The target is the SprT-like domain-containing protein from Bradyrhizobium elkanii.

Target sequence: MILPLNAEVLARTYDYLCELPPFSKYNLPPSEDIKFTVIRSRKVFGRYFIDGGVHHIEISRANVGSHIVLLSTMSHEILHLHLEEVGACDMHGPVFQKFADRICKIHGFDRLTF

Starting binder sequence: MPEIKPLTPEMVEEFKAKNMTKNEMLLVIFPGATDDVSGTTLADFDEIFAIMRRAYRDVIEPQQ

Predicted structure:
């Protein structure tokens, strides 16, 4: 059965990535503590935010089409979550970029589109 | 949906010899990784992720 991208697929993807470096070293929250939402925004690939003390990760079905892009986009949002958790959030500033370099090297993501 | 290939010892040795990244290994194991995710069931995601965890363990982790 072919299923659309949904929150359960997002949670599985998050869990998979969390088992691999560098994410496995980040002490990330379990997927049960995260609200995963599929959105249809054409302006963003994904989004991370905290609302009411709850972690949210949103992935755009409009922009995220392939498995490769799903992995890269989820990894991008996990990095935001990690930096928020450790108090080093700078959006896409130098701290984000340094961690992004390592993530892309390990996973083989296209650094320019990360 | 394109086939999900099992991880064989021959594949592991080739991946090591070529110093493949996780994405490169994914494309060999699941050529459909560039296709739309809507063609992939939840069970298929679970299978792909399980194979990729083993590929990481057998190929990349020993070279760390």
């Amino acid at each position: 059965m072919i299923l659309p991208l949904n929150a359960e697929v997002l949670a599985r993807t998050y869990d998979y990535l969390c088992e691999l470096p560098p994410f496995s070293k980040y002490n990330l929250p379990p997927s049960e503590d995260i609200k995963f939402t599929v959105i249809r925004s054409r302006k963003v690939f994904g989004r991370y935010f905290i609302d009411g003390g709850v972690h949210h990760i949103e992935i755009s079905r409009a922009n995220v089409g392939s498995h490769i892009v799903l992995l890269s986009t989820m990894s991008h949002e996990i990095l935001h979550l990690h930096l928020e958790e450790v108090g080093a959030c700078d959006m896409h500033g130098p701290v984000f970029q340094k961690f992004a370099d390592r993530i892309c090297k390990i996973h083989g993501f296209d650094r320019l589109t990360f | 949906m394109p086939e999900i290939k099992p991880l064989t010892p021959e594949m592991v040795e080739e991946f090591k010899a070529k110093n493949m990244t996780k994405n490169e290994m994914l494309l060999v194991i699941f050529p459909g990784a560039t296709d739309d995710v809507s063609g992939t069931t939840l069970a298929d995601f679970d299978e792909i992720f399980a194979i990729m965890r083993r590929a990481y363990r057998d190929v990349i982790e020993p070279q760390q």

All structures and outcomes here are computed predictions, plausible but unverified by experiment.

## Round 1: positions 42 and 45

What happens when the binder takes alanine in place of Leu42 and methionine in place of Phe45? Leu42 lies against target Glu8, Val9 and Arg12, and Phe45 against target Val9, His67 and Leu70.

The design ranks worse, so the starting sequence remains the parent. Ala42 reaches only Arg12 and Met45 only His67, probably leaving a hydrophobic patch around Val9 uncovered.

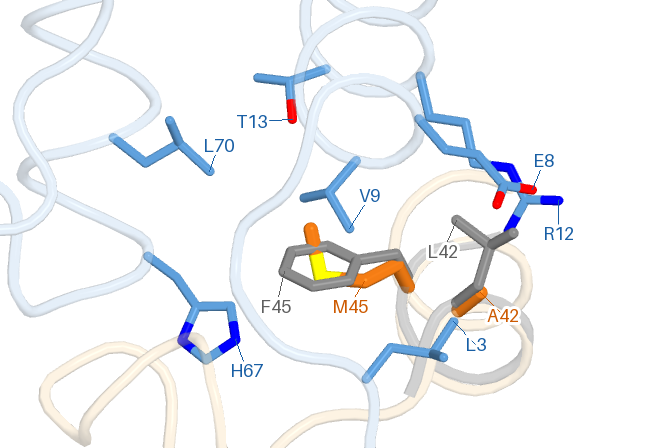
Alanine in place of Leu42 and methionine in place of Phe45, with old side chains gray, new ones orange, and target residues including Val9, Arg12 and His67 blue. Each close-up shows one of several predicted models, with close polar atoms joined by dashes; the description keeps to bonds found in a majority of the models.

## Round 2: positions 41 and 53

How does the binder fare with serine in place of Thr41 and lysine in place of Arg53? Thr41 grazes the target's first residues, while Arg53 meets target Tyr16 and forms a salt bridge with Glu19.

It ranks better and becomes the parent sequence. Ser41 has no lasting target contact and Lys53 repeats arginine's interactions, so the contacts leave the gain unexplained.

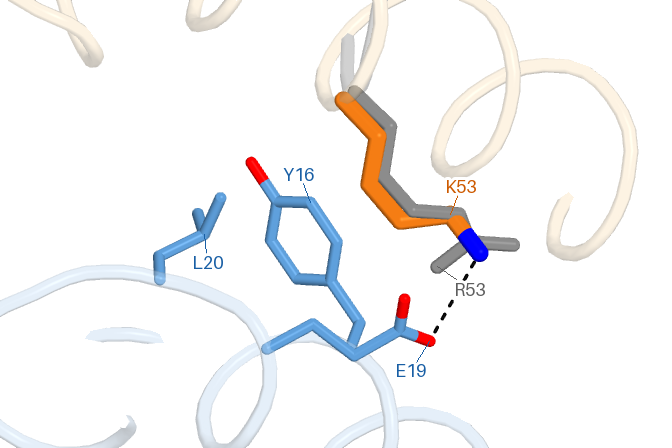
Lysine in place of Arg53, near target Tyr16 and Glu19.

## Round 3: positions 23 and 53

What follows from proline in place of Asn23 and arginine in place of Lys53? Asn23 touches target Ile68 and His107 through Phe109, hydrogen bonding to the backbone there. Lys53 pairs with target Glu19.

The result ranks worse and is dropped. Arg53 keeps the salt bridge, but Pro23 touches only Gly108. Proline has neither a backbone NH nor a side-chain amide, a likely handicap here, though the return to arginine may also contribute.

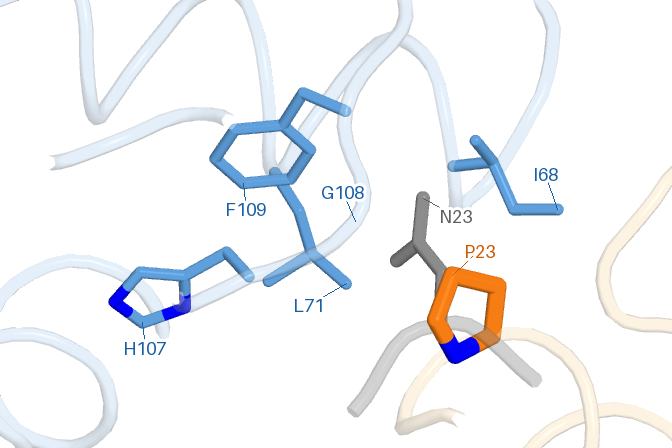
Proline in place of Asn23, near target His107, Gly108 and Phe109.

## Round 4: positions 22 and 45

Consider leucine in place of Lys22, which rests on target Leu20 and His107, and isoleucine in place of Phe45, which spans target Val9, His67 and Leu70. How does the ranking respond?

The design ranks far better, and both replacements enter the parent sequence. Leu22 keeps lysine's neighbors and adds a backbone hydrogen bond with target Ile106, while Ile45 retains only Val9. An uncharged side chain plausibly suits the surface by Leu20, but either replacement could be responsible.

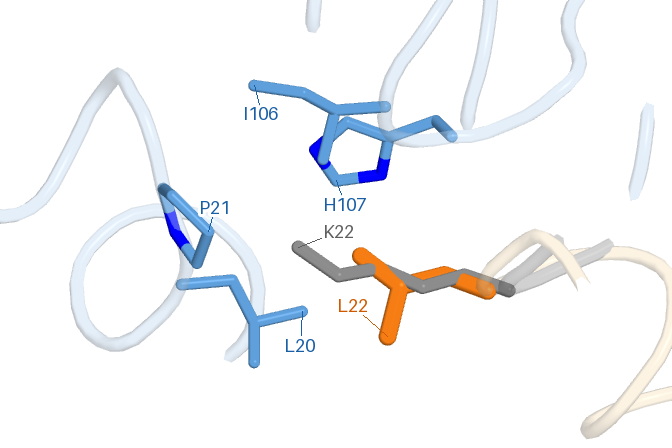
Leucine in place of Lys22, near target Leu20, Ile106 and His107.

## Round 5: positions 37 and 49

What do leucine in place of Val37 and tyrosine in place of Phe49 bring? Val37 touches target Leu5 and His67 and bonds backbone to backbone with Gly65. Phe49 covers target Arg12, Thr13 and Tyr16.

The ranking is about the same, and the parent stays. Leu37 trades Leu5 for target Val64 through Ser66, and Tyr49 adds a hydrogen bond to Thr13. These gains may be offset as binder Ser38 loses its bond to target Leu3 and binder Ile45 leaves target Val9.

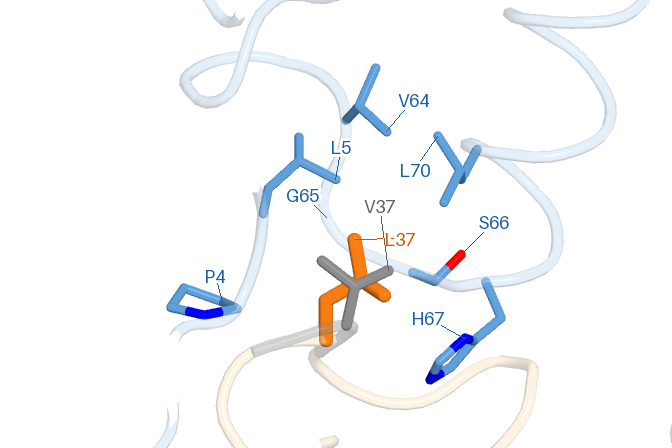
Leucine in place of Val37, near target Leu5, Gly65 and His67.

## Round 6: positions 33 and 45

How about tyrosine in place of Ala33 and phenylalanine in place of Ile45? Ala33 makes backbone hydrogen bonds with target His67 and Ile68, and Ile45 touches target Val9.

This pair ranks worse and is discarded. Tyr33 keeps those bonds and reaches target Leu71, while Phe45 regains His67 and Leu70. The added contacts do not explain the decline, although two rings near His67 might strain the fit.

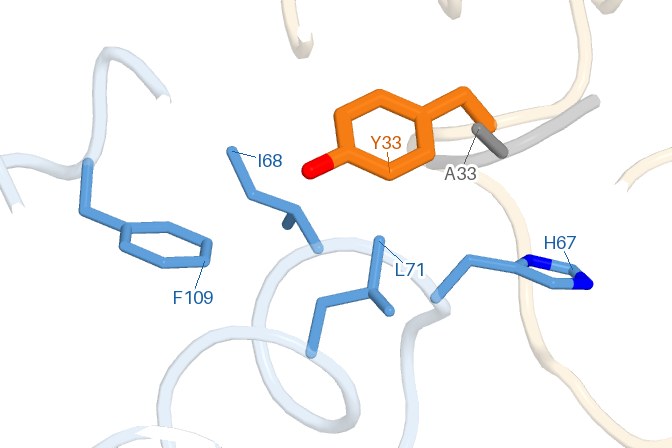
Tyrosine in place of Ala33, near target His67, Ile68 and Leu71.

## Round 7: positions 37 and 52

Val37 sits by target Leu5, Gly65 and His67, and Met52 on target Tyr16. What comes of isoleucine in place of Val37 and phenylalanine in place of Met52?

The design ranks far worse, leaving the parent unchanged. Ile37 exchanges Leu5 for target Ser66 and Leu70, Phe52 extends to target Leu20, and binder Lys53 loses Tyr16. Since leucine at 37 also gave up Leu5 without a decline, crowding by Phe52 is a reasonable but unproven suspect.

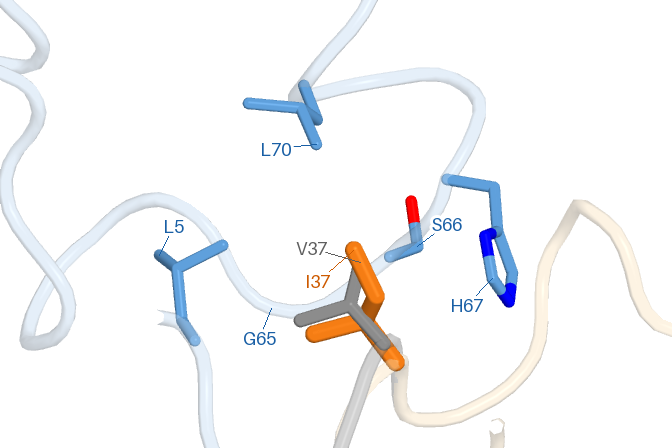
Isoleucine in place of Val37, near target Leu5, His67 and Leu70.

## Round 8: positions 33 and 42

What is the effect of serine in place of Ala33, beside target His67 and Ile68, and lysine in place of Leu42, against target Glu8, Val9 and Arg12?

The ranking hardly moves, and neither replacement is kept. Ser33 preserves alanine's backbone bonds. Lys42 gains target Leu3 and a salt bridge with Glu8, but leaves Val9 and brings its positive charge near Arg12, so the effects may cancel.

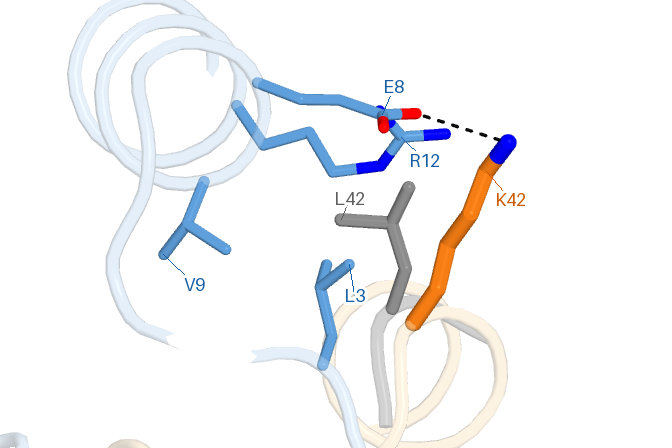
Lysine in place of Leu42, near target Glu8, Val9 and Arg12.

## Round 9: positions 21 and 22

How do glutamine in place of Thr21 and histidine in place of Leu22 perform? Thr21 touches target His107 and Gly108. Leu22 touches target Leu20 and His107 and bonds to the Ile106 backbone.

They rank worse and are set aside. Gln21 hydrogen bonds to the backbone of target Lys105, and His22 to target Tyr16. These polar gains apparently cannot make up for losing Leu20, the Ile106 bond and some of the contact with His107.

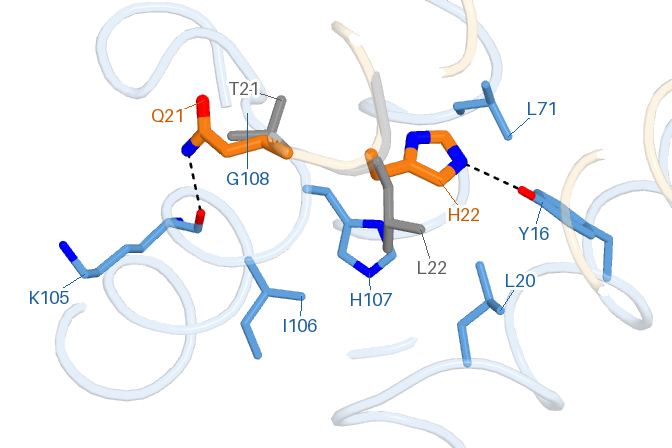
Glutamine in place of Thr21 and histidine in place of Leu22, near target Tyr16, Leu20, Lys105 and His107.

## Round 10: positions 38 and 46

Ser38 shares a backbone hydrogen bond with target Leu3, and Asp46 a salt bridge with target Arg12. What happens with methionine in place of Ser38 and tryptophan in place of Asp46?

The outcome is a far worse ranking, and the parent stands. Met38 lies on target Pro4 and Leu5, and Trp46 on target Glu8 and Arg12. Both polar links vanish, and binder Val37 and Leu42 each lose a contact, suggesting that bulk is a poor substitute here.

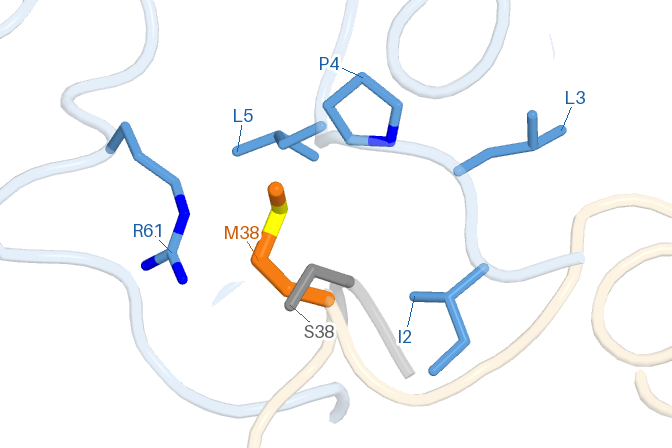
Methionine in place of Ser38, near target Leu3, Pro4 and Leu5.

## Round 11: positions 36 and 42

What about tyrosine in place of Asp36, which only brushes target Gly65 and His67, together with lysine in place of Leu42, the neighbor of target Glu8, Val9 and Arg12?

The design ranks about level with the parent, which is retained. Tyr36 gains a backbone bond with Gly65, and Lys42 again swaps Val9 for Leu3 and a salt bridge to Glu8. Lost hydrogen bonds to target Ile106 and His107 may balance these gains.

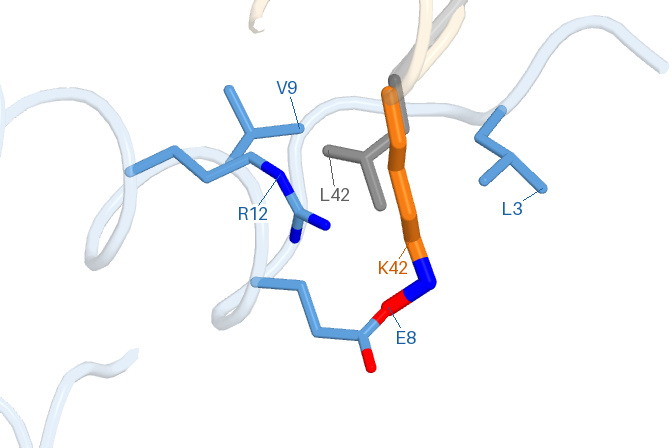
Lysine in place of Leu42, near target Leu3, Glu8 and Arg12.

## Round 12: positions 38 and 52

How does the binder respond to aspartate in place of Ser38, bonded to the backbone of target Leu3, and valine in place of Met52, resting on target Tyr16?

It ranks better, and both replacements pass into the parent sequence. Asp38 touches target Pro4, hydrogen bonds to the Leu5 backbone and forms a salt bridge with target Arg61, as binder Asp36 now does too. Val52 still meets Tyr16. Charge pairing is a likely contributor, though valine's share cannot be separated.

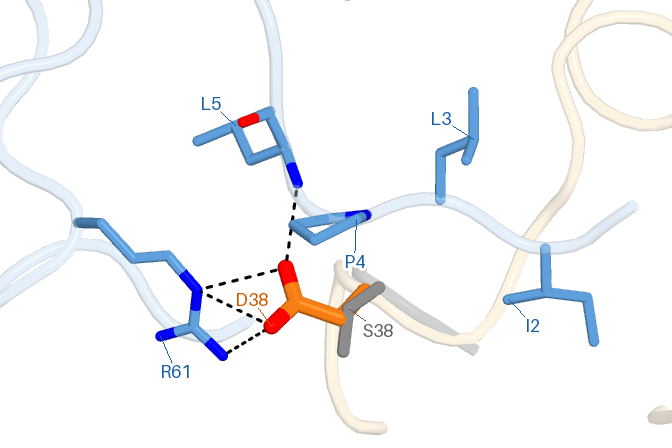
Aspartate in place of Ser38, near target Pro4, Leu5 and Arg61.

## Round 13: positions 26 and 56

What results from phenylalanine in place of both Leu26 and Tyr56? Leu26 skims target Ile68 and Leu71, while Tyr56 lies over target Leu20 and Pro21.

The ranking is essentially unchanged, so the parent continues. Phe26 reaches target Tyr16 and Leu71, but binder Asn23 loses Ile68 and a bond to target His107. Phe56 keeps tyrosine's contacts, suggesting that the ring matters more than the hydroxyl.

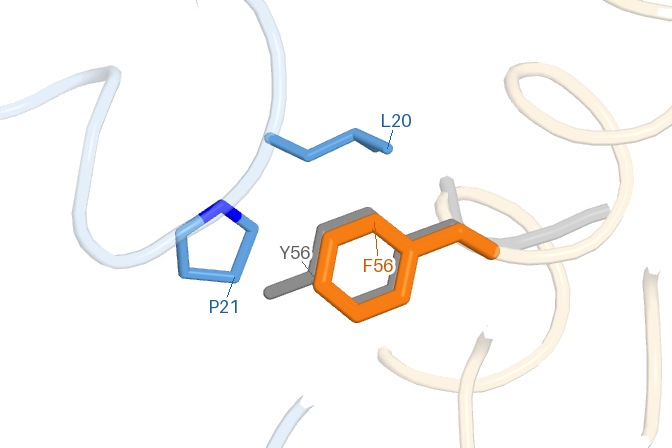
Phenylalanine in place of Tyr56, near target Leu20 and Pro21.

## Round 14: positions 33 and 38

Ala33 bonds to the backbone of target His67 and Ile68, and Asp38 engages target Pro4, Leu5 and Arg61. Where do phenylalanine in place of Ala33 and serine in place of Asp38 lead?

They rank far worse and are not adopted. Phe33 reaches target Leu71 but forfeits the backbone bonds, and Ser38 makes only faint contact. Losing polar anchors at both ends of this stretch of loop probably accounts for the drop.

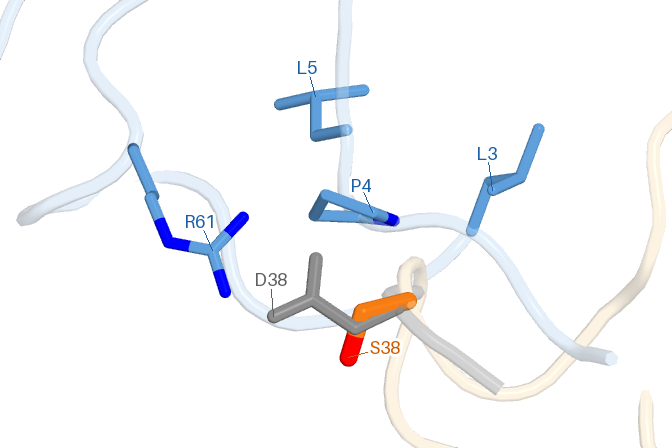
Serine in place of Asp38, near target Pro4, Leu5 and Arg61.

## Round 15: positions 22 and 49

What follows from tryptophan in place of Leu22, by target Leu20, Ile106 and His107, and tyrosine in place of Phe49, over target Arg12, Thr13 and Tyr16?

This variant ranks far worse, and the parent is kept. Trp22 spreads onto target Pro21 and Ile106 but loses the backbone bond, while Tyr49 matches phenylalanine's contacts. Tyr49 appeared in a neutral pair earlier, so tryptophan's size is the likelier cause.

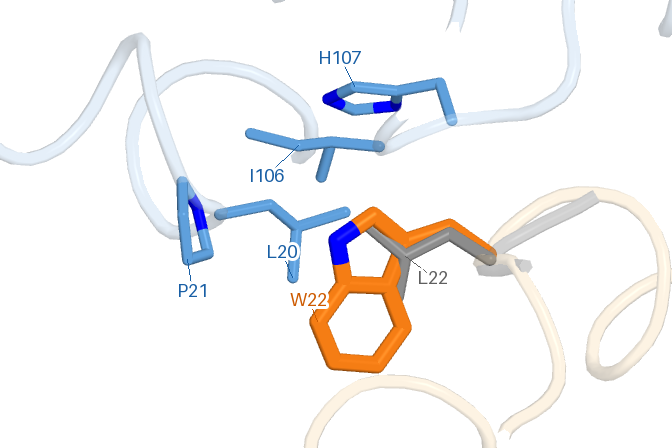
Tryptophan in place of Leu22, near target Leu20, Pro21, Ile106 and His107.

## Round 16: positions 42 and 49

Leu42 meets target Glu8, Val9 and Arg12, and Phe49 meets target Arg12, Thr13 and Tyr16. How do isoleucine in place of Leu42 and glutamate in place of Phe49 rank?

Far worse, so neither is carried forward. Ile42 keeps leucine's partners, but Glu49 touches only Tyr16 and forms no salt bridge with Arg12. Removing the ring that covers this target helix is the probable cost.

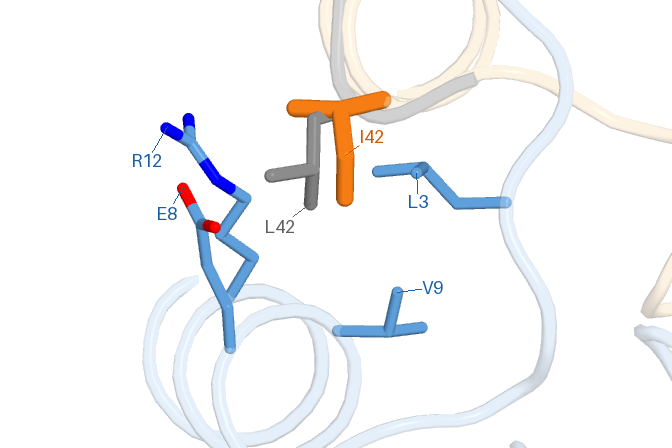
Isoleucine in place of Leu42, near target Glu8, Val9 and Arg12.

## What the predictions favor

The best design comes from round 12. It carries Leu22, Asp38, Ser41, Ile45, Val52 and Lys53, ranks far better than the start, and has a confidently predicted interface.

Final binder sequence: MPEIKPLTPEMVEEFKAKNMTLNEMLLVIFPGATDDVDGTSLADIDEIFAIVKRAYRDVIEPQQ

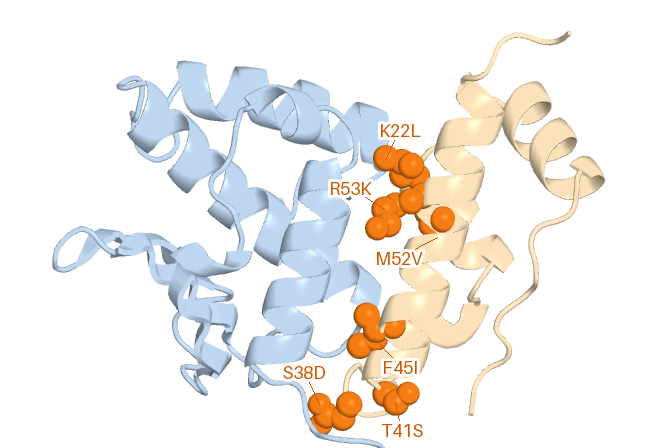
The whole final complex, with the target pale blue, the binder pale orange and side chains that differ from the start as orange spheres.

Along the target helix from Glu8 to Glu19, the predictions favor a binder with aliphatic side chains at 42 and 45 covering Val9, an aromatic ring at 49 and a compact valine at 52. Binder Asp46 and Lys53 complement the charges of target Arg12 and Glu19, and a ring at 56 covers target Leu20 and Pro21.

The binder's loop does best with a small residue at 33 and valine or leucine at 37, preserving backbone bonds to target Gly65, His67 and Ile68, and with aspartate at 38 facing target Arg61. Binder Leu22 and Asn23 hold the target backbone at Ile106 and His107.

Because replacements come in pairs, individual preferences remain inferences. The predictions discourage histidine or tryptophan at 22, proline at 23, rings at 33 or 52, and glutamate at 49. They also disfavor giving up a salt bridge or backbone hydrogen bond merely to add bulk.